User: A histidine on a strand of this bacterial cupin domain-containing protein lies against my nanobody's CDR2. What does the site around it want from a binder?

Target: MKGGWFIGDFAPAAMRCAGAEVAVKHVRAGTHEPLHEHRLATEATVVVAGRIRIGGEEWRTGDIIVVLPHTKTDFTAITDAVLVVVKTPSVIGDKYAVALAPDQVGLG

Starting nanobody: QVQLQESGGGLVQPGGSLRLSCAASGSISSIYGMGWYRQPPGKQREWVATILSDGDTIYADSVKGRFAISRDNAKNTVYLQMNDLKPEDTAVYYCNANMWDDESWGQGTQVTVSS

In silico complex, binder last:
């Protein structure tokens, strides 16, 4: 199961499902995903343990964050964290980088 | 590919300050964020600080208020200003650059805080 994804419309999967995909993710403090969006899927993230930052806000154990399609978001782990991520529907490749203005590109 | 070169490590007394530098070269337009990690003696590498592409900064709890990460885009360089240094800050400090689905690491620079 690549990236902790164990349910979804892909192979290998513990359970094949077109209606949703589910992952358990273990992330280290400092893990960062750059600004991106989904175009078809709604994403729910359950913080099982730790603290994370999504959308400029910090979230902690027990919190559930829902991101609708076309919502620009990033991710940073503030501590080591365990997450359950659910996306519906299950669509391979539904994660798109968001282009930044030239003055917002890191060191480039 | 992105290459990272750290500098600025050394020996300093408790309460002192150091500034680390990390110069980036290569395919630098692909970088979405840069940060610092450290590996204390006998311990696993731990995150210290990150500067995001929009300039926002995020810190581990252990360094918040003492360390400041910054960048100079004209020099393709990220800095870590470390103030009020303590013996527990002793570590090899590594620069890290994040790209989409990839990352790059520097070779590390030693910081030793001792009387």
């Amino acid at each position: 199961m690549k990236g902790g994804w164990f349910i979804g419309d892909f192979a290998p999967a513990a359970m094949r499902c077109a209606g949703a995909e589910v992952a358990v993710k273990h992330v280290r403090a400092g893990t960062h995903e750059p600004l991106h969006e989904h175009r078809l899927a709604t994403e729910a993230t359950v913080v099982v343990a730790g603290r994370i930052r999504i959308g400029g806000e910090e979230w902690r154990t027990g919190d559930i964050i829902v991101v609708l399609p076309h919502t620009k978001t990033d991710f940073t782990a503030i501590t080591d964290a365990v997450l359950v991520v659910v996306k519906t529907p299950s669509v391979i490749g539904d994660k798109y980088a968001v282009a930044l203005a030239p003055d917002q590109v890191g060191l480039g | 590919q992105v290459q990272l070169q750290e500098s600025g490590g050394g020996l300093v007394q408790p309460g002192g300050s150091l500034r680390l530098s990390c110069a980036a070269s290569g395919s630098i337009s692909s970088i979405y964020g840069m940060g610092w990690y450290r590996q204390p003696p006998g311990k696993q590498r731990e995150w210290v600080a990150t500067i995001l592409s929009d300039g926002d900064t995020i810190y581990a709890d252990s360094v918040k208020g003492r360390f400041a990460i910054s960048r100079d885009n004209a020099k393709n360089t990220v800095y870590l200003q470390m103030n009020d240094l303590k013996p527990e800050d002793t570590a090899v400090y590594y620069c890290n650059a994040n790209m989409w689905d990839d990352e790059s690491w520097g070779q590390g620079t030693q910081v030793t805080v001792s009387s």

Model: The structures and binding effects here are all computed, and confirming them would take experiments. Numbering runs sequentially along each chain, without an antibody scheme. Every swap is in the binder and is judged against the reference, the best design so far.

User: Is G33S, in CDR1, likely to harm binding?

Model: No, it is predicted to help, and it becomes the reference. Glycine has no steady contact, whereas serine grazes target H32 and G108. Binder I31 gains packing against target L107 and G108, plus a backbone hydrogen bond to G108. Binder Y37 loses its bond to target G30, and binder W100 leaves target H36. Serine may steady the loop.

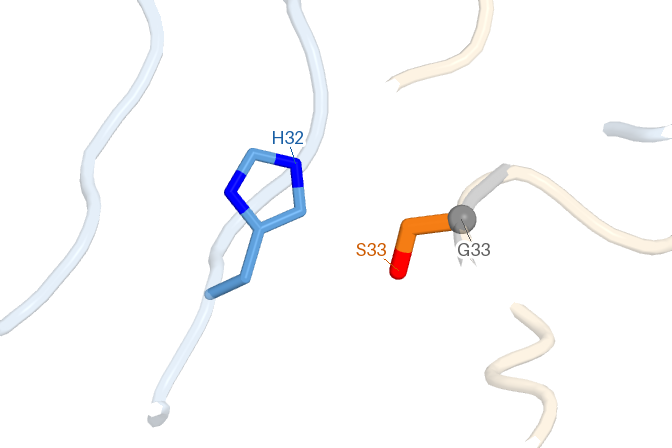
G33S near target H32, with old side chains gray, new ones orange and target residues blue. Dashes in these pictures mark polar contacts in a single prediction; the text follows the consensus of the predictions, so the two can differ.

User: Does N98K with W100V, in CDR3, weaken or strengthen the grip?

Model: It weakens the predicted grip. N98 has no steady partner, but W100 rests against target P34, K95 and A97. Valine may be too small there, though the variant has no reliable pose and the swaps come together.

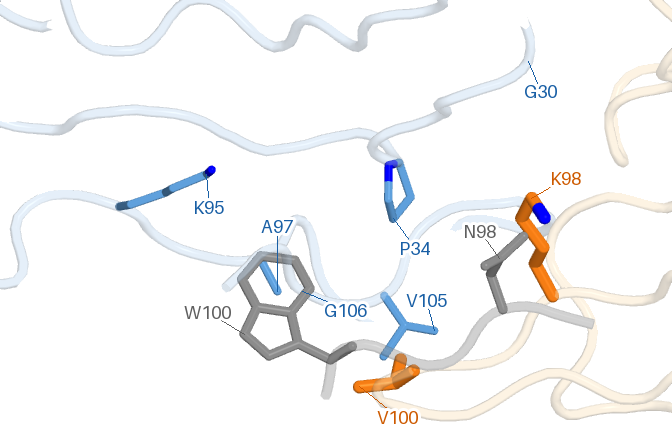
W100V and N98K with target P34, K95 and A97.

User: Suppose N98K comes with M99S instead. Is that an upgrade?

Model: No, a predicted downgrade. Neither original residue holds a steady contact, and only the lysine brushes the target, at G30. Binder I31 loses its hold on target L107 and G108, suggesting an indirect effect.

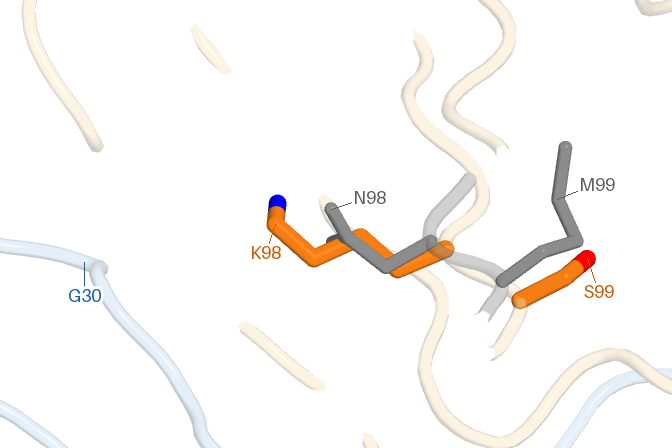
N98K and M99S with target G30.

User: Is the CDR1 variant with I28R and Y32D predicted to be tighter or looser than the reference?

Model: Looser, by prediction. I28 skims target V105 and G106, while Y32 lies against target H32 and P34 and bonds to the H32 backbone. Losing that ring may matter, but no dependable pose shows it.

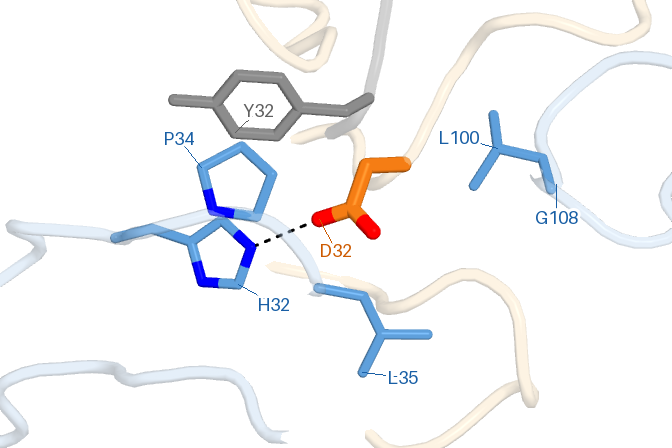
Y32D with target H32 and P34.

User: Would one expect S33H to bind less well?

Model: Yes, far weaker binding is expected. Serine just reaches target H32 and G108, and a histidine ring may not fit, although the variant cannot be placed confidently.

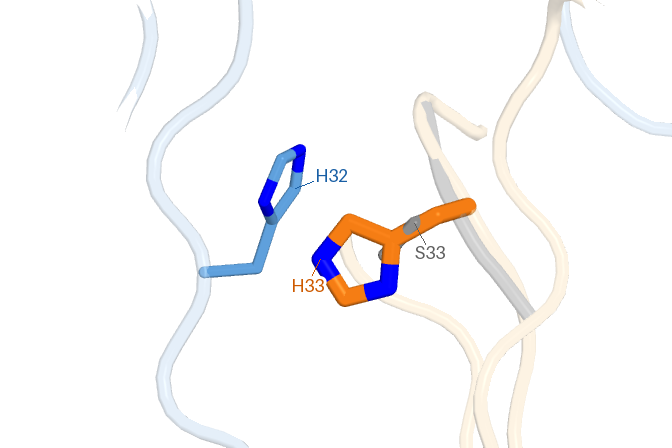
S33H with target H32.

User: Is W100F likely to be harmful?

Model: No, it is predicted to be beneficial and is carried forward. Phenylalanine keeps target K95 and A97, trading P34 for H36 and Y96. Binder Y32 leaves target H32 for L35, L100 and a hydrogen bond to the V98 backbone, while binder I31 loses packing against target G108. The smaller ring may let both loops settle better.

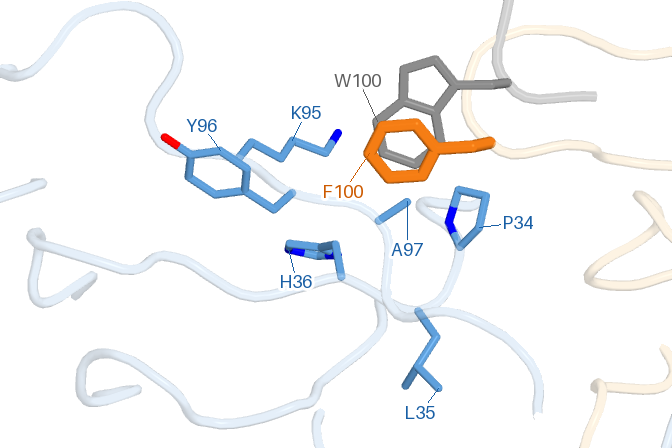
W100F with target H36, K95, Y96 and A97.

User: Do L52I and S53Y, in CDR2, weaken or strengthen predicted binding?

Model: They strengthen modelled binding, and both join the reference. Either residue at 52 only grazes target H32, R53 and D74. Where serine brushes target L100, tyrosine lies against L35, L100 and Q104, though binder S33 loses a hydrogen bond to target H32. The added ring is a plausible reason, but neither swap is tested alone.

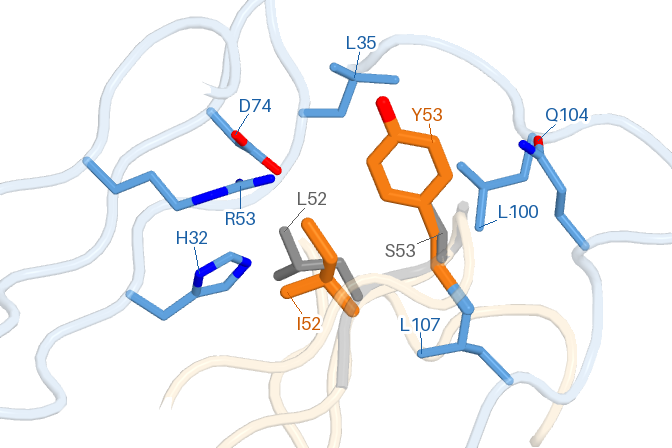
S53Y and L52I with target H32, L35, L100 and Q104.

User: Suppose I31L goes into CDR1. Would that be an upgrade?

Model: No, a large predicted downgrade. Isoleucine lightly touches target L100, L107 and G108, while leucine settles against L100 alone. Binder S33 regains its bond to target H32, but binder Y53 loses target Q104. These modest changes do not readily explain so large a drop.

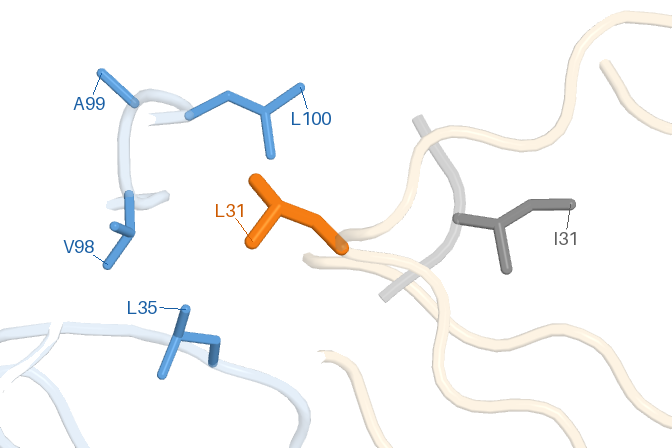
I31L with target L35 and L100, the old binder laid onto the new pose.

User: Is D56E with N98G expected to give a tighter or looser binder?

Model: A looser one, as computed. Glutamate preserves the CDR2 salt bridge to target R53, while glycine removes the packing that N98 now makes against target H32. That loss or the longer acid could be responsible.

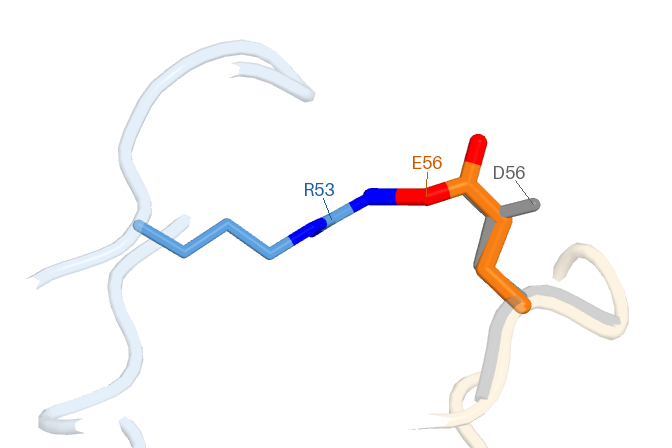
D56E with target R53.

User: Would one expect D54T, in CDR2, to bind less well?

Model: No, comparable binding is expected, and the reference stays. Aspartate only grazes target Q104 and threonine has no steady contact, so little seems at stake.

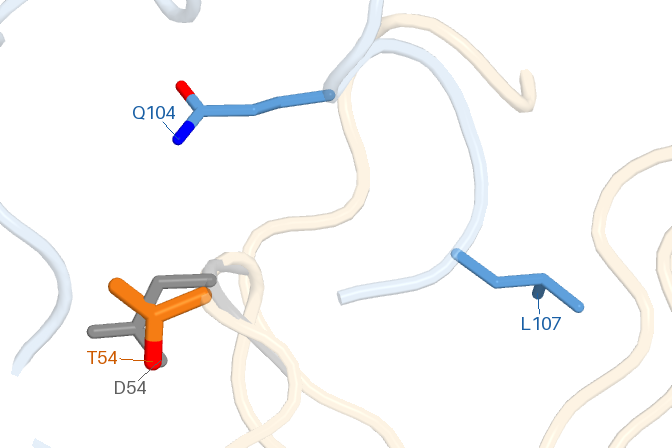
D54T with target Q104 and L107.

User: Is D56R likely to hurt?

Model: Yes, it is predicted to hurt. The salt bridge to target R53 gives way to one with target D74 and a hydrogen bond to the target's G55 backbone. Binder N98 also loses target H32. An acid probably suits the positively charged R53 better than another arginine does.

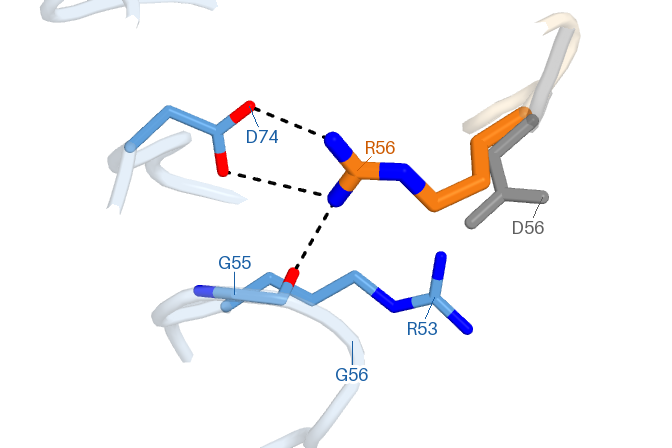
D56R with target R53, G55 and D74.

User: Does Y53W with I58E weaken or strengthen the grip?

Model: It greatly weakens the predicted grip, leaving no trustworthy pose. In the reference, Y53 fits against target L35, L100 and Q104, and I58, also in CDR2, against target R53 and T76. Extra bulk at 53 or lost hydrophobic packing at 58 could each contribute.

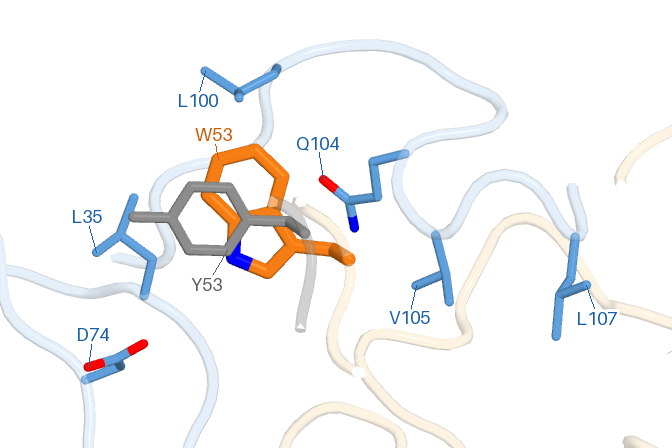
Y53W with target L35, L100 and Q104.

User: Suppose I31L is paired with S33G. Is that an upgrade?

Model: No, a steep computed downgrade. The variant has no reliable placement, but it combines the leucine that fares badly alone with removal of the serine resting against target H32.

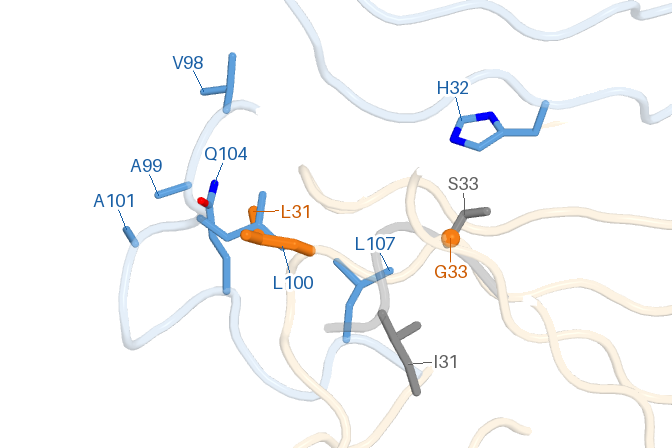
I31L and S33G with target H32 and L100, the variant laid onto the earlier design's pose.

User: Is Y32F expected to be tighter or looser than the reference?

Model: Far looser, by prediction. The ring still meets target P34, L35 and L100, but the hydrogen bond to the V98 backbone disappears. Binder N98 and F100 also lose target H32 and H36, respectively. The hydroxyl appears to anchor more than its own loop.

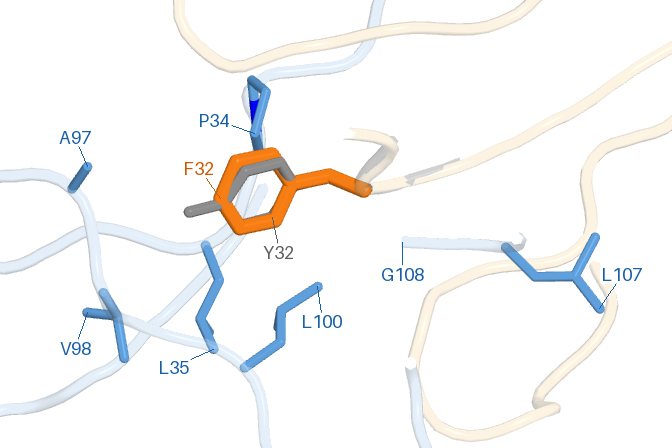
Y32F with target P34, L35, V98 and L100.

User: Is weaker binding expected from S33M?

Model: Yes, much weaker binding is predicted. Methionine still touches target H32, but binder Y32 loses its bond to target V98 and engages target D74, while binder F100 leaves target H36. As with histidine, bulk here may disturb the neighbours.

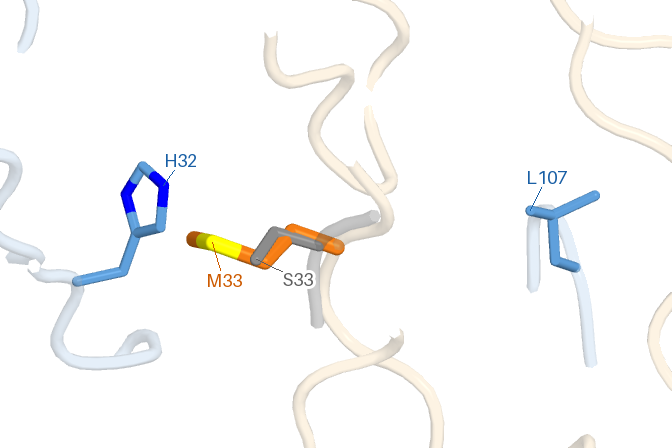
S33M with target H32 and L107.

User: Is I28Q with I58S likely to be harmful?

Model: Yes, severely so in the prediction. In the reference, I28 rests against target G106, and I58 against target R53 and T76. Polar replacements may give up that packing, but there is no dependable pose, and neither swap can be singled out.

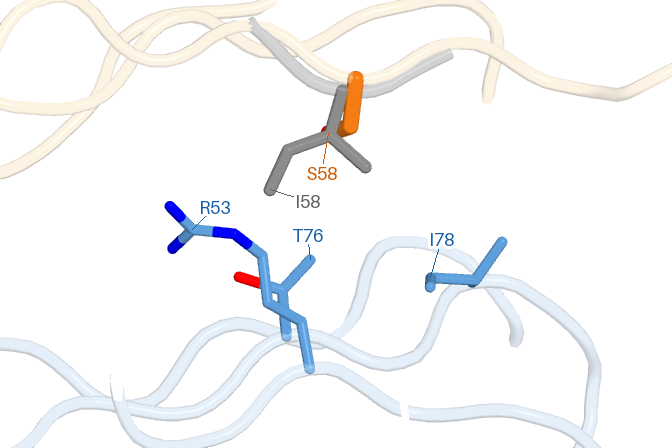
I58S with target R53 and T76, the variant laid onto the earlier design's pose.

User: Which design comes out best, and what does this target want?

Model: The best carries G33S, L52I, S53Y and W100F. It is predicted to bind far better than the start, with a confidently modelled interface.

Final design: QVQLQESGGGLVQPGGSLRLSCAASGSISSIYSMGWYRQPPGKQREWVATIIYDGDTIYADSVKGRFAISRDNAKNTVYLQMNDLKPEDTAVYYCNANMFDDESWGQGTQVTVSS

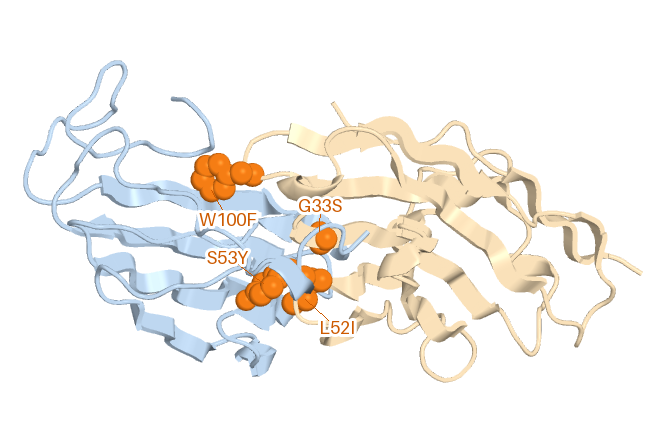
The final complex, target pale blue and binder pale orange, with side chains changed from the start as orange spheres.

The predictions favor well-fitted aromatic rings on the binder. Tyrosine at 32 covers target P34, L35 and L100 and bonds to the V98 backbone. Phenylalanine at 100 meets target H36 and K95 through A97. Tyrosine at 53, introduced together with isoleucine at 52, covers target L35, L100 and Q104. They also favor serine at 33 beside target H32, isoleucine at 31, and aspartate at 56 facing target R53.

Binder I28, I58 and N98 seem worth keeping, though that evidence comes only from paired swaps. Other modelled contacts go untested: binder Y37 and W47 around target G30, binder M34 and R71 against target L107, and binder D61 with target R51.

The predictions argue against glycine or bulk at 33, leucine at 31, arginine at 56, and removing the hydroxyl at 32.